# Reading a nanobody interface with a YopX domain protein

Target, a YopX protein domain-containing protein (possibly one domain of it): MRDILFKAKRLSDGAWVEGYLYRLHDSLNPFIMLRNRHGEAYEVDPSTVCEYTGLTNRNRKKIFEGDIIRWTNWKGEQKEAPVCYDPEWNRFCVWLNGAESMGANKHLSTSGIEIISNIHDGEGGQ

Starting nanobody: QVQLVESGGGLVQPGRSLRLSCAASGYIRNTLMMAWYRQAPGKQRELVASILSPAWIGYADSVKGRFTISRDNGKNTVYLQMNSLKPEDTAVYYCNVMRSSYWGQGTQVTVSS

Predicted structure:
């Protein structure tokens, strides 16, 4: 069973924070509580909330939805694409050229995946 | 359980413009790839344009430079701006999440003199 984790940009400075997502009853925006420190939590931009896919790469970096990943396909070609959600199969995937898919997560080699950015980086800035 | 409703179609002369709207009834996950498709009579439904974010947009070759897809997450709406319309663009246009098998009624676009 994978940890239920999220990352998002905190509103104060736009930095990514990772942990447990929650909402206070009267709060406009959600919060992320860090895994590593009890009680440390930050208000985050709800539009940047990204779910942990349950996959890690060779360097033990967690792969989140919206991450732009780089890998080498079966033909030896280097590809880059954002991690998207496939609602038909209820799993994370990649879309190539906006119209193609590599298929389900179990068809991706997690050991060969590099995380180079996220779709929320560089869109509307900081 | 999000419902998508297409609108903005009509009858227009060649060279004119239309703007299609796709309104969602609820939250759409930011990593759902949204798309416009079209289907002319007797033809297979084809992908026209897709969008995940402003940096990740795709177009069919037949519409590049004439059509622009955009997404307003604040309004849960996807748009298709169709410029320089041709008779060959005549079709029912559908908005959907990529790889969804459920289709709405679409909106008819007819380009004719």
């Amino acid at each position: 069973m994978r940890d239920i984790l999220f990352k998002a940009k905190r509103l104060s400075d736009g930095a990514w924070v990772e942990g447990y997502l929650y909402r206070l009853h009267d709060s406009l925006n959600p919060f992320i509580m860090l895994r590593n420190r009890h009680g440390e939590a930050y208000e985050v931009d709800p539009s940047t909330v990204c779910e942990y896919t349950g996959l890690t790469n060779r360097n033990r970096k967690k792969i989140f939805e919206g991450d732009i990943i780089r890998w080498t396909n079966w033909k030896g070609e280097q590809k880059e694409a954002p991690v998207c959600y496939d609602p038909e199969w209820n799993r994370f995937c990649v879309w190539l050229n906006g119209a193609e898919s590599m298929g389900a997560n179990k068809h991706l080699s997690t050991s060969g995946i590099e995380i180079i950015s996220n779709i929320h980086d560089g869109e509307g800035g900081q | 359980q999000v419902q998508l409703v297409e609108s903005g179609g009509g009858l227009v002369q060649p060279g004119r413009s239309l703007r299609l709207s796709c309104a969602a009834s609820g939250y759409i996950r930011n990593t759902l790839m949204m798309a416009w498709y079209r289907q002319a009579p007797g033809k297979q439904r084809e992908l026209v344009a897709s969008i995940l974010s402003p940096a990740w947009i795709g177009y069919a070759d037949s519409v590049k430079g004439r059509f622009t897809i955009s997404r307003d997450n604040g309004k849960n709406t996807v748009y298709l701006q169709m410029n320089s319309l041709k008779p060959e663009d005549t079709a029912v246009y559908y908005c959907n999440v990529m790889r969804s098998s459920y289709w709405g009624q679409g909106t008819q676009v007819t380009v004719s003199s």

The site spans target strands bearing Glu80 to Asp86 and Trp95, plus loop residues including Glu51, Glu65, Pro87, Gly98 and Ile119. Numbering runs sequentially along each chain, without an antibody scheme. Every swap is in the nanobody, and each variant is made from and compared with the running best. All structures and binding effects here are computed, and only experiments could confirm them.

## Variant 1

Q: The starting nanobody has no reliable modelled position, so Met33 in CDR1 has no known partners. What does Met33 to Pro do?

A: The swap is expected to enhance affinity and becomes the running best. Pro33 rests against the target's Trp95. Proline's ring suits aromatic surfaces, and its rigidity may also steady the loop.

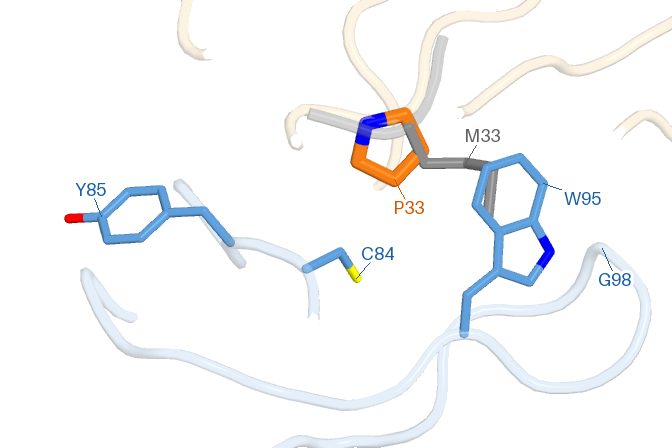
Met33 to Pro near target Cys84, Tyr85 and Trp95, with the old side chain gray, the new one orange and target residues blue. Throughout, dashed lines are the polar contacts of just the one model drawn; the text counts only contacts that most of the models share.

## Variant 2

Q: Asn30 in CDR1 hydrogen-bonds to the backbone of target Ser47, while Ala55 and Gly58 in CDR2 lack lasting contacts. How do Asn30 to Ser, Ala55 to Arg and Gly58 to Asn fare?

A: Together they are expected to enhance affinity, and all are kept. Ser30 hydrogen-bonds to target His120, Asn58 meets target Gly98, and Pro33 gains target Met102. Arg55 finds no regular partner. The added contacts may help, but no swap can be credited alone.

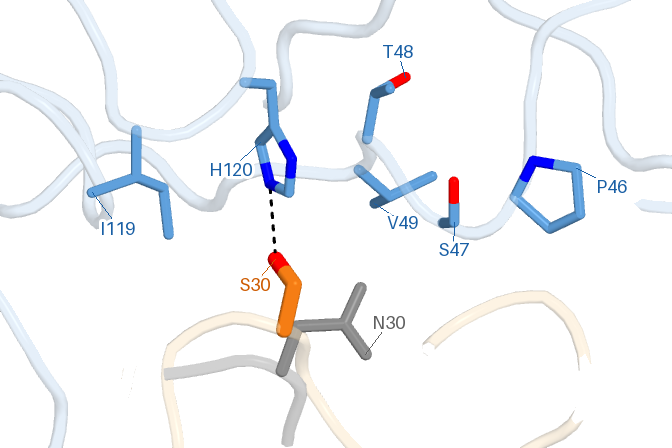
Asn30 to Ser near target Ser47, Ile119 and His120.

## Variant 3

Q: Ser30 hydrogen-bonds to target His120; in CDR2, Ser53 grazes target Ile119 and Asn58 lies against target Gly98. What follows from Ser30 to Asn, Ser53 to Met and Asn58 to Tyr?

A: Expected affinity is about the same, so the running best stands. Asn30 bonds to the target's Ser47 backbone and touches His120, Met53 presses on target Ile119, and Tyr58 keeps target Gly98. Elsewhere, contacts come and go, and the changes may simply offset one another.

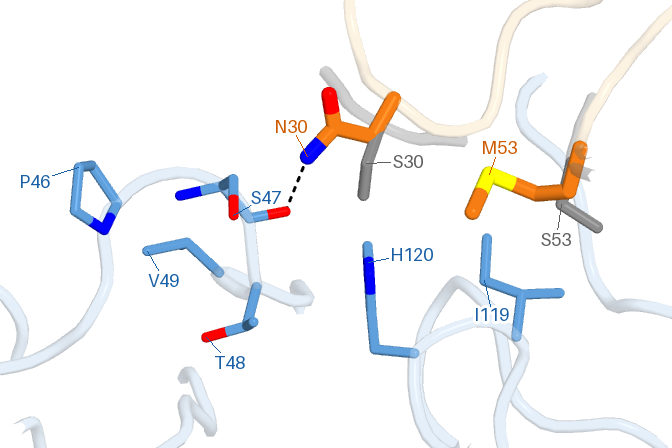
Ser30 to Asn and Ser53 to Met near target Ser47, Ile119 and His120.

## Variant 4

Q: Thr31 in CDR1 hydrogen-bonds to target Glu65, touches Cys84 and pairs backbones with Tyr85. What about Thr31 to Tyr?

A: This swap is expected to reduce affinity and is dropped. Tyr31 only brushes target Glu65 and Cys84, both hydrogen bonds vanish, and the nanobody's Arg99 loses target Pro87 and Met102. The ring probably cannot fit where threonine holds the backbones close.

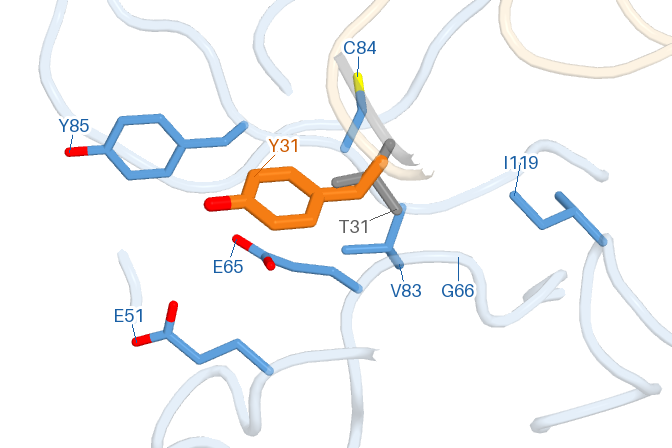
Thr31 to Tyr near target Glu65, Cys84 and Tyr85.

## Variant 5

Q: Arg29 in CDR1 forms salt bridges with target Glu51 and Glu65 and leans on Tyr85. How does Arg29 to Phe compare?

A: It is expected to reduce affinity, so Arg29 stays. Phe29 makes no lasting contact, and Thr31 loses its backbone bond to target Tyr85. An uncharged ring cannot pair with the glutamates, which likely loosens the loop.

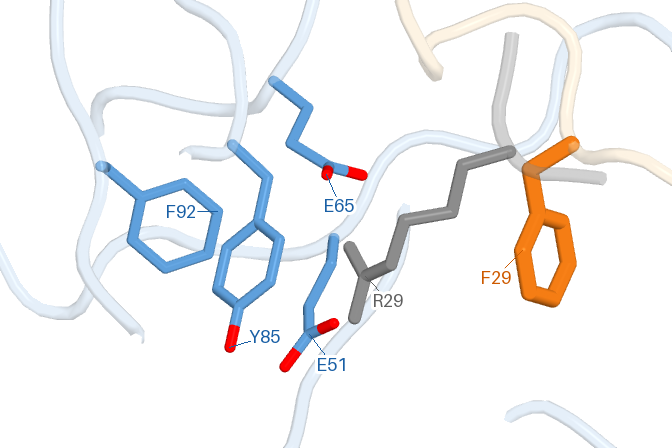
Arg29 to Phe near target Glu51, Glu65 and Tyr85.

## Variant 6

Q: Leu52 in CDR2 sits against target Pro82, Cys84 and Trp95. What happens with Leu52 to Val?

A: Expected affinity falls, and the swap is discarded. Val52 trades those partners for target Ile119, and Thr31's backbone bond disappears. Valine is hydrophobic too, but seems too short to fill the same space.

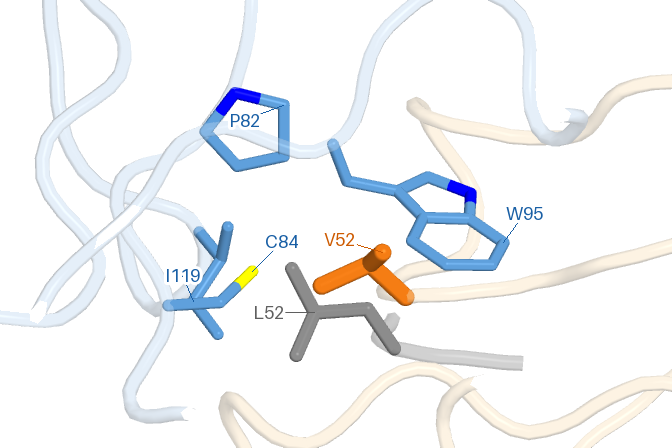
Leu52 to Val near target Pro82, Cys84, Trp95 and Ile119.

## Variant 7

Q: In CDR2, Leu52 contacts target Pro82, Cys84 and Trp95, Ser53 skims target Ile119, and Asn58 meets target Gly98. What comes of Leu52 to Ala, Ser53 to Asp and Asn58 to Ala?

A: The set is expected to reduce affinity sharply and is dropped. No dependable binding position emerges. Losing leucine's bulk is a plausible cause, though the other swaps may contribute.

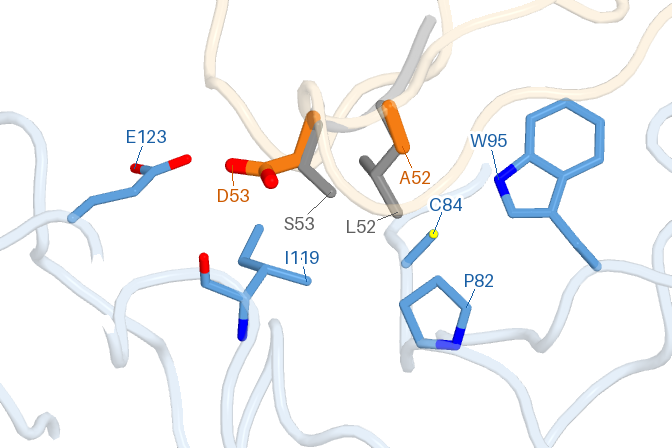
Leu52 to Ala and Ser53 to Asp near target Pro82, Trp95, Ile119 and Glu123.

## Variant 8

Q: Leu52 occupies the same patch; in CDR3, Met98 touches target Ala99 and Ser100 touches target Pro87. How do Leu52 to Gly, Met98 to Val and Ser100 to Phe perform?

A: A large reduction in affinity is expected, and none is kept. The nanobody cannot be placed reliably. Glycine would leave the patch uncovered, but its effect cannot be separated from the CDR3 swaps.

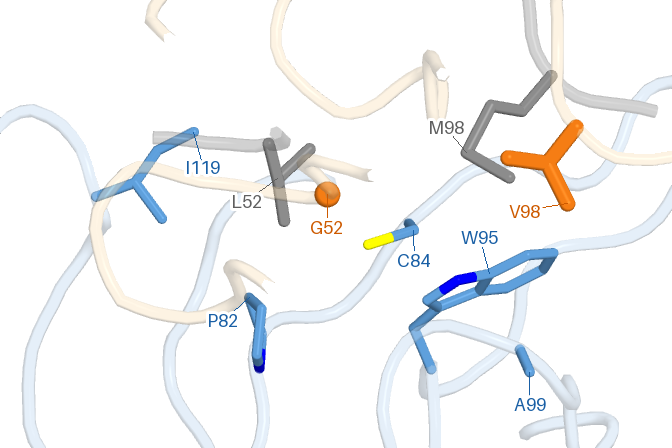
Leu52 to Gly and Met98 to Val near target Pro82, Trp95 and Ala99.

## Variant 9

Q: Tyr27 in CDR1 has no regular partner, Ile51 in CDR2 grazes target Trp95, and Leu52 meets target Pro82, Cys84 and Trp95. What about Tyr27 to Lys, Ile51 to Leu and Leu52 to Gln?

A: These are expected to reduce affinity greatly, leaving the running best unchanged. The modelled position is uncertain. Glutamine's polar amide may suit the hydrophobic patch poorly, although it is not tested alone.

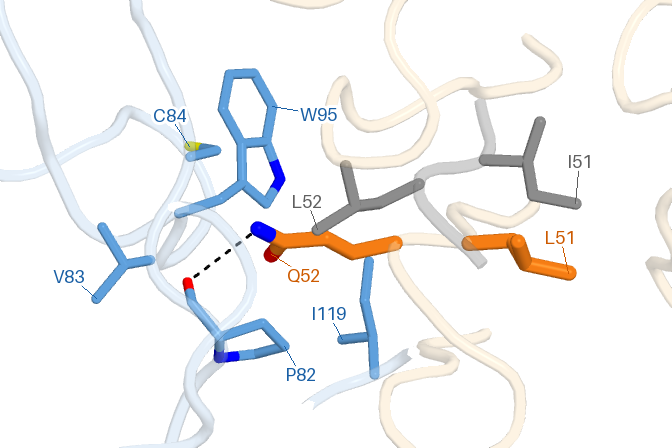
Leu52 to Gln and Ile51 to Leu near target Pro82, Cys84 and Trp95.

## Variant 10

Q: Ile57 in CDR2 makes no sustained target contact. What does Ile57 to Thr do?

A: It is expected to enhance affinity and joins the running best. Thr57 only just reaches target Trp95, too little to explain the gain. An effect on loop shape is possible.

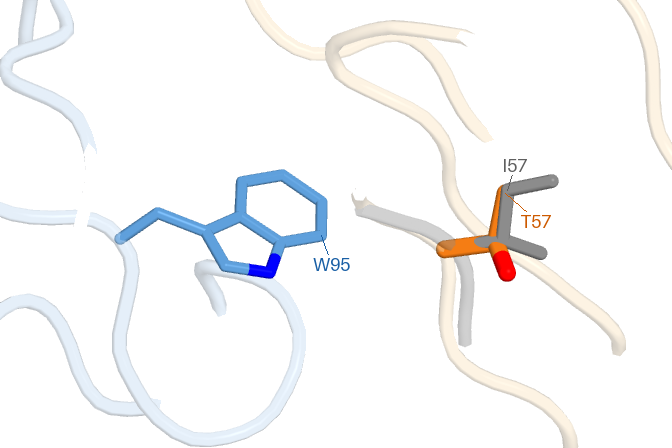
Ile57 to Thr near target Trp95.

## Variant 11

Q: Leu52 now touches target Ile119 as well as Pro82, Cys84 and Trp95. How does Leu52 to Ile compare?

A: The swap is expected to reduce affinity, so leucine remains. Ile52 retains only target Pro82 and Trp95. Despite some new contacts elsewhere, hydrogen bonds from Thr31 to target Tyr85 and Tyr37 to target Glu100 are lost. The isomers match in size, suggesting that branching next to the backbone, as in valine, fits less well.

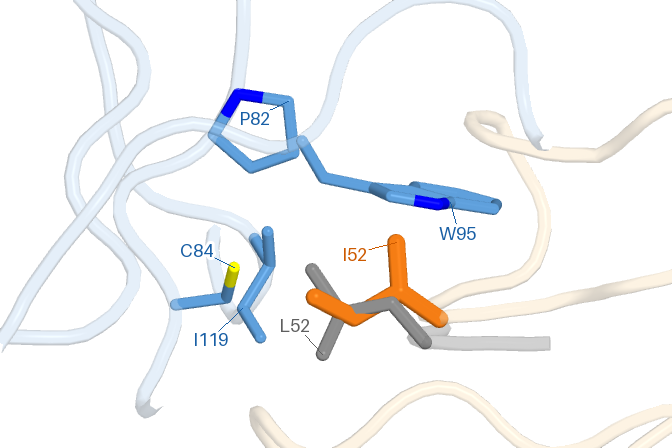
Leu52 to Ile near target Pro82, Cys84, Trp95 and Ile119.

## Variant 12

Q: With Leu52 against target Pro82, Cys84, Trp95 and Ile119, what follows from Leu52 to Arg?

A: Expected affinity drops steeply, and the swap is discarded. No trustworthy arrangement of the complex remains. A long, charged side chain is probably hard to accommodate among these nonpolar residues.

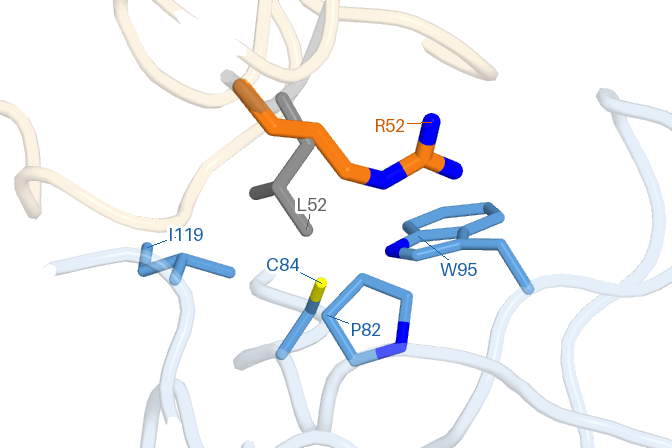
Leu52 to Arg near target Pro82, Cys84, Trp95 and Ile119.

## Variant 13

Q: Leu32 in CDR1 rests on target Tyr85 and Pro87; in CDR3, Met98 touches target Ala99 and Ser100 touches target Pro87. How do Leu32 to Val, Met98 to Asn and Ser100 to Gly fare?

A: The combination is expected to enhance affinity and becomes the running best. Val32 keeps both partners, Asn98 hydrogen-bonds to target Asp86 and touches Pro87, and Gly100 has no lasting contact. Asn58 gains a bond to the target's Asn97 backbone, while Ser30 and Tyr37 lose their hydrogen bonds. Pairing an amide with aspartate may help, but that swap is not isolated.

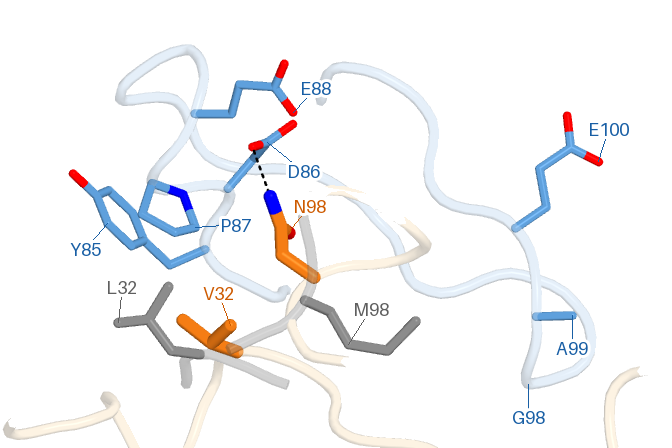
Met98 to Asn and Leu32 to Val near target Tyr85, Asp86, Pro87 and Ala99.

## Variant 14

Q: In CDR2, Pro54 lacks a regular partner and Trp56 covers target Ile68, Ala81, Pro82 and Trp95; Asn98 in CDR3 bonds to target Asp86. What comes of Pro54 to Arg, Trp56 to Asp and Asn98 to Met?

A: They are expected to reduce affinity and are dropped. Arg54 reaches target Gln126, Asp56 keeps only target Trp95, and Met98 returns to target Ala99. Losing the broad aromatic surface, the Asp86 bond or both could account for this.

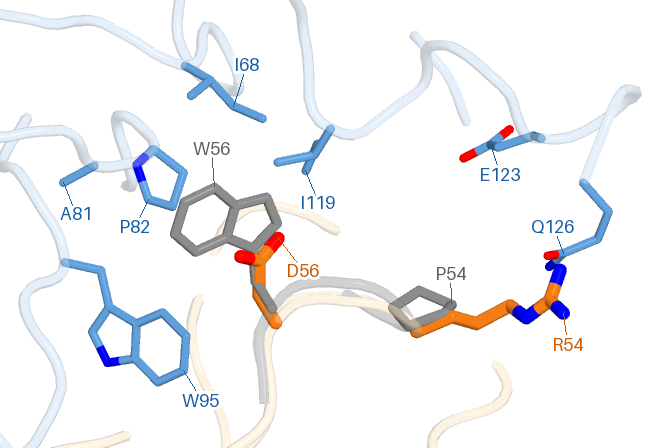
Trp56 to Asp and Pro54 to Arg near target Ile68, Pro82, Trp95 and Gln126.

## Variant 15

Q: Leu52 currently lies against target Pro82 and Trp95. What happens with Leu52 to Asn?

A: This is expected to reduce affinity severely and is not kept. The nanobody has no reliable placement. Asparagine resembles leucine in shape, so its polarity is the likely problem.

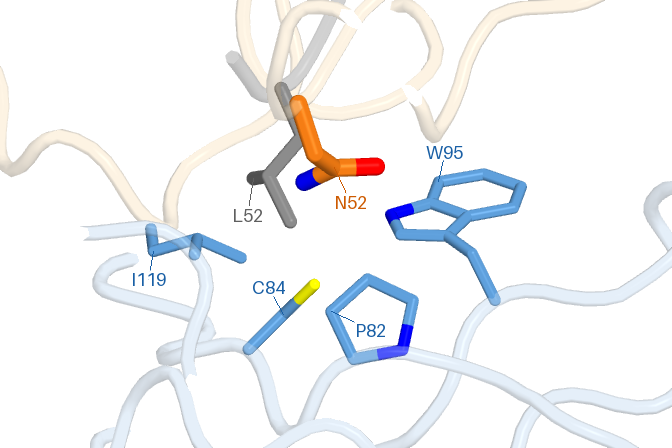
Leu52 to Asn near target Pro82, Cys84 and Trp95.

## Variant 16

Q: Asn58 in CDR2 hydrogen-bonds to the target's Asn97 backbone and touches Gly98. What does Asn58 to Tyr do?

A: Little change in affinity is expected, so Asn58 stays. Tyr58 lies against both target residues without the hydrogen bond. Leu47 gains target Ala99, while Ser50 loses target Trp95. The ring's packing may make up for the missing bond.

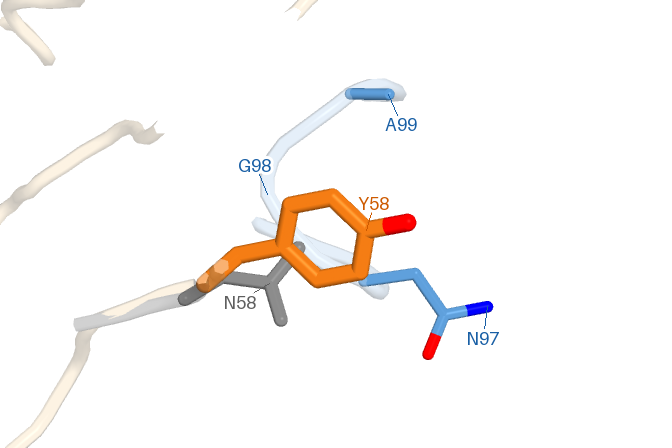
Asn58 to Tyr near target Asn97, Gly98 and Ala99.

## The overall best

Variant 13, which carries the swaps from variants 1, 2 and 10, is expected to bind far more strongly than the start. Its modelled interface is moderately certain.

Final nanobody: QVQLVESGGGLVQPGRSLRLSCAASGYIRSTVPMAWYRQAPGKQRELVASILSPRWTNYADSVKGRFTISRDNGKNTVYLQMNSLKPEDTAVYYCNVNRGSYWGQGTQVTVSS

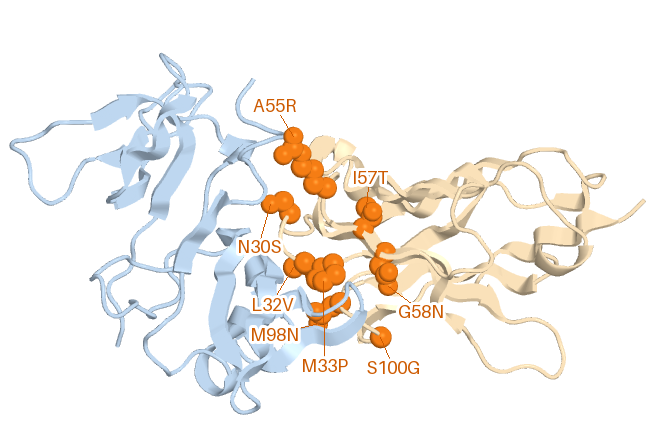
The whole final complex, with the target pale blue, the nanobody pale orange and side chains that differ from the start as orange spheres.

## What this target wants

The predictions favor nonpolar cover around the target's Pro82 and Trp95, supplied by the nanobody's Pro33, Leu52 and Trp56. Position 52 appears especially selective: valine and isoleucine lower expected affinity, and arginine and asparagine lower it greatly.

In CDR1, they favor a positive Arg29 facing target Glu51 and Glu65, and a small, hydrogen-bonding Thr31 that lets the backbone pair with target Tyr85. Nonpolar Val32 rests on target Tyr85 and Pro87.

CDR3 adds hydrogen bonds from Asn98 to target Asp86, Arg99 to target Ser101, and the nanobody's Ser101 to target Glu88, though none is tested alone. Position 58 accepts asparagine or tyrosine, and threonine is favored over isoleucine at 57 for unclear reasons.

The predictions argue against aromatic swaps at 29 or 31, against shortening, rebranching or adding polarity to Leu52 and, more tentatively, against replacing Trp56 with a small acidic residue.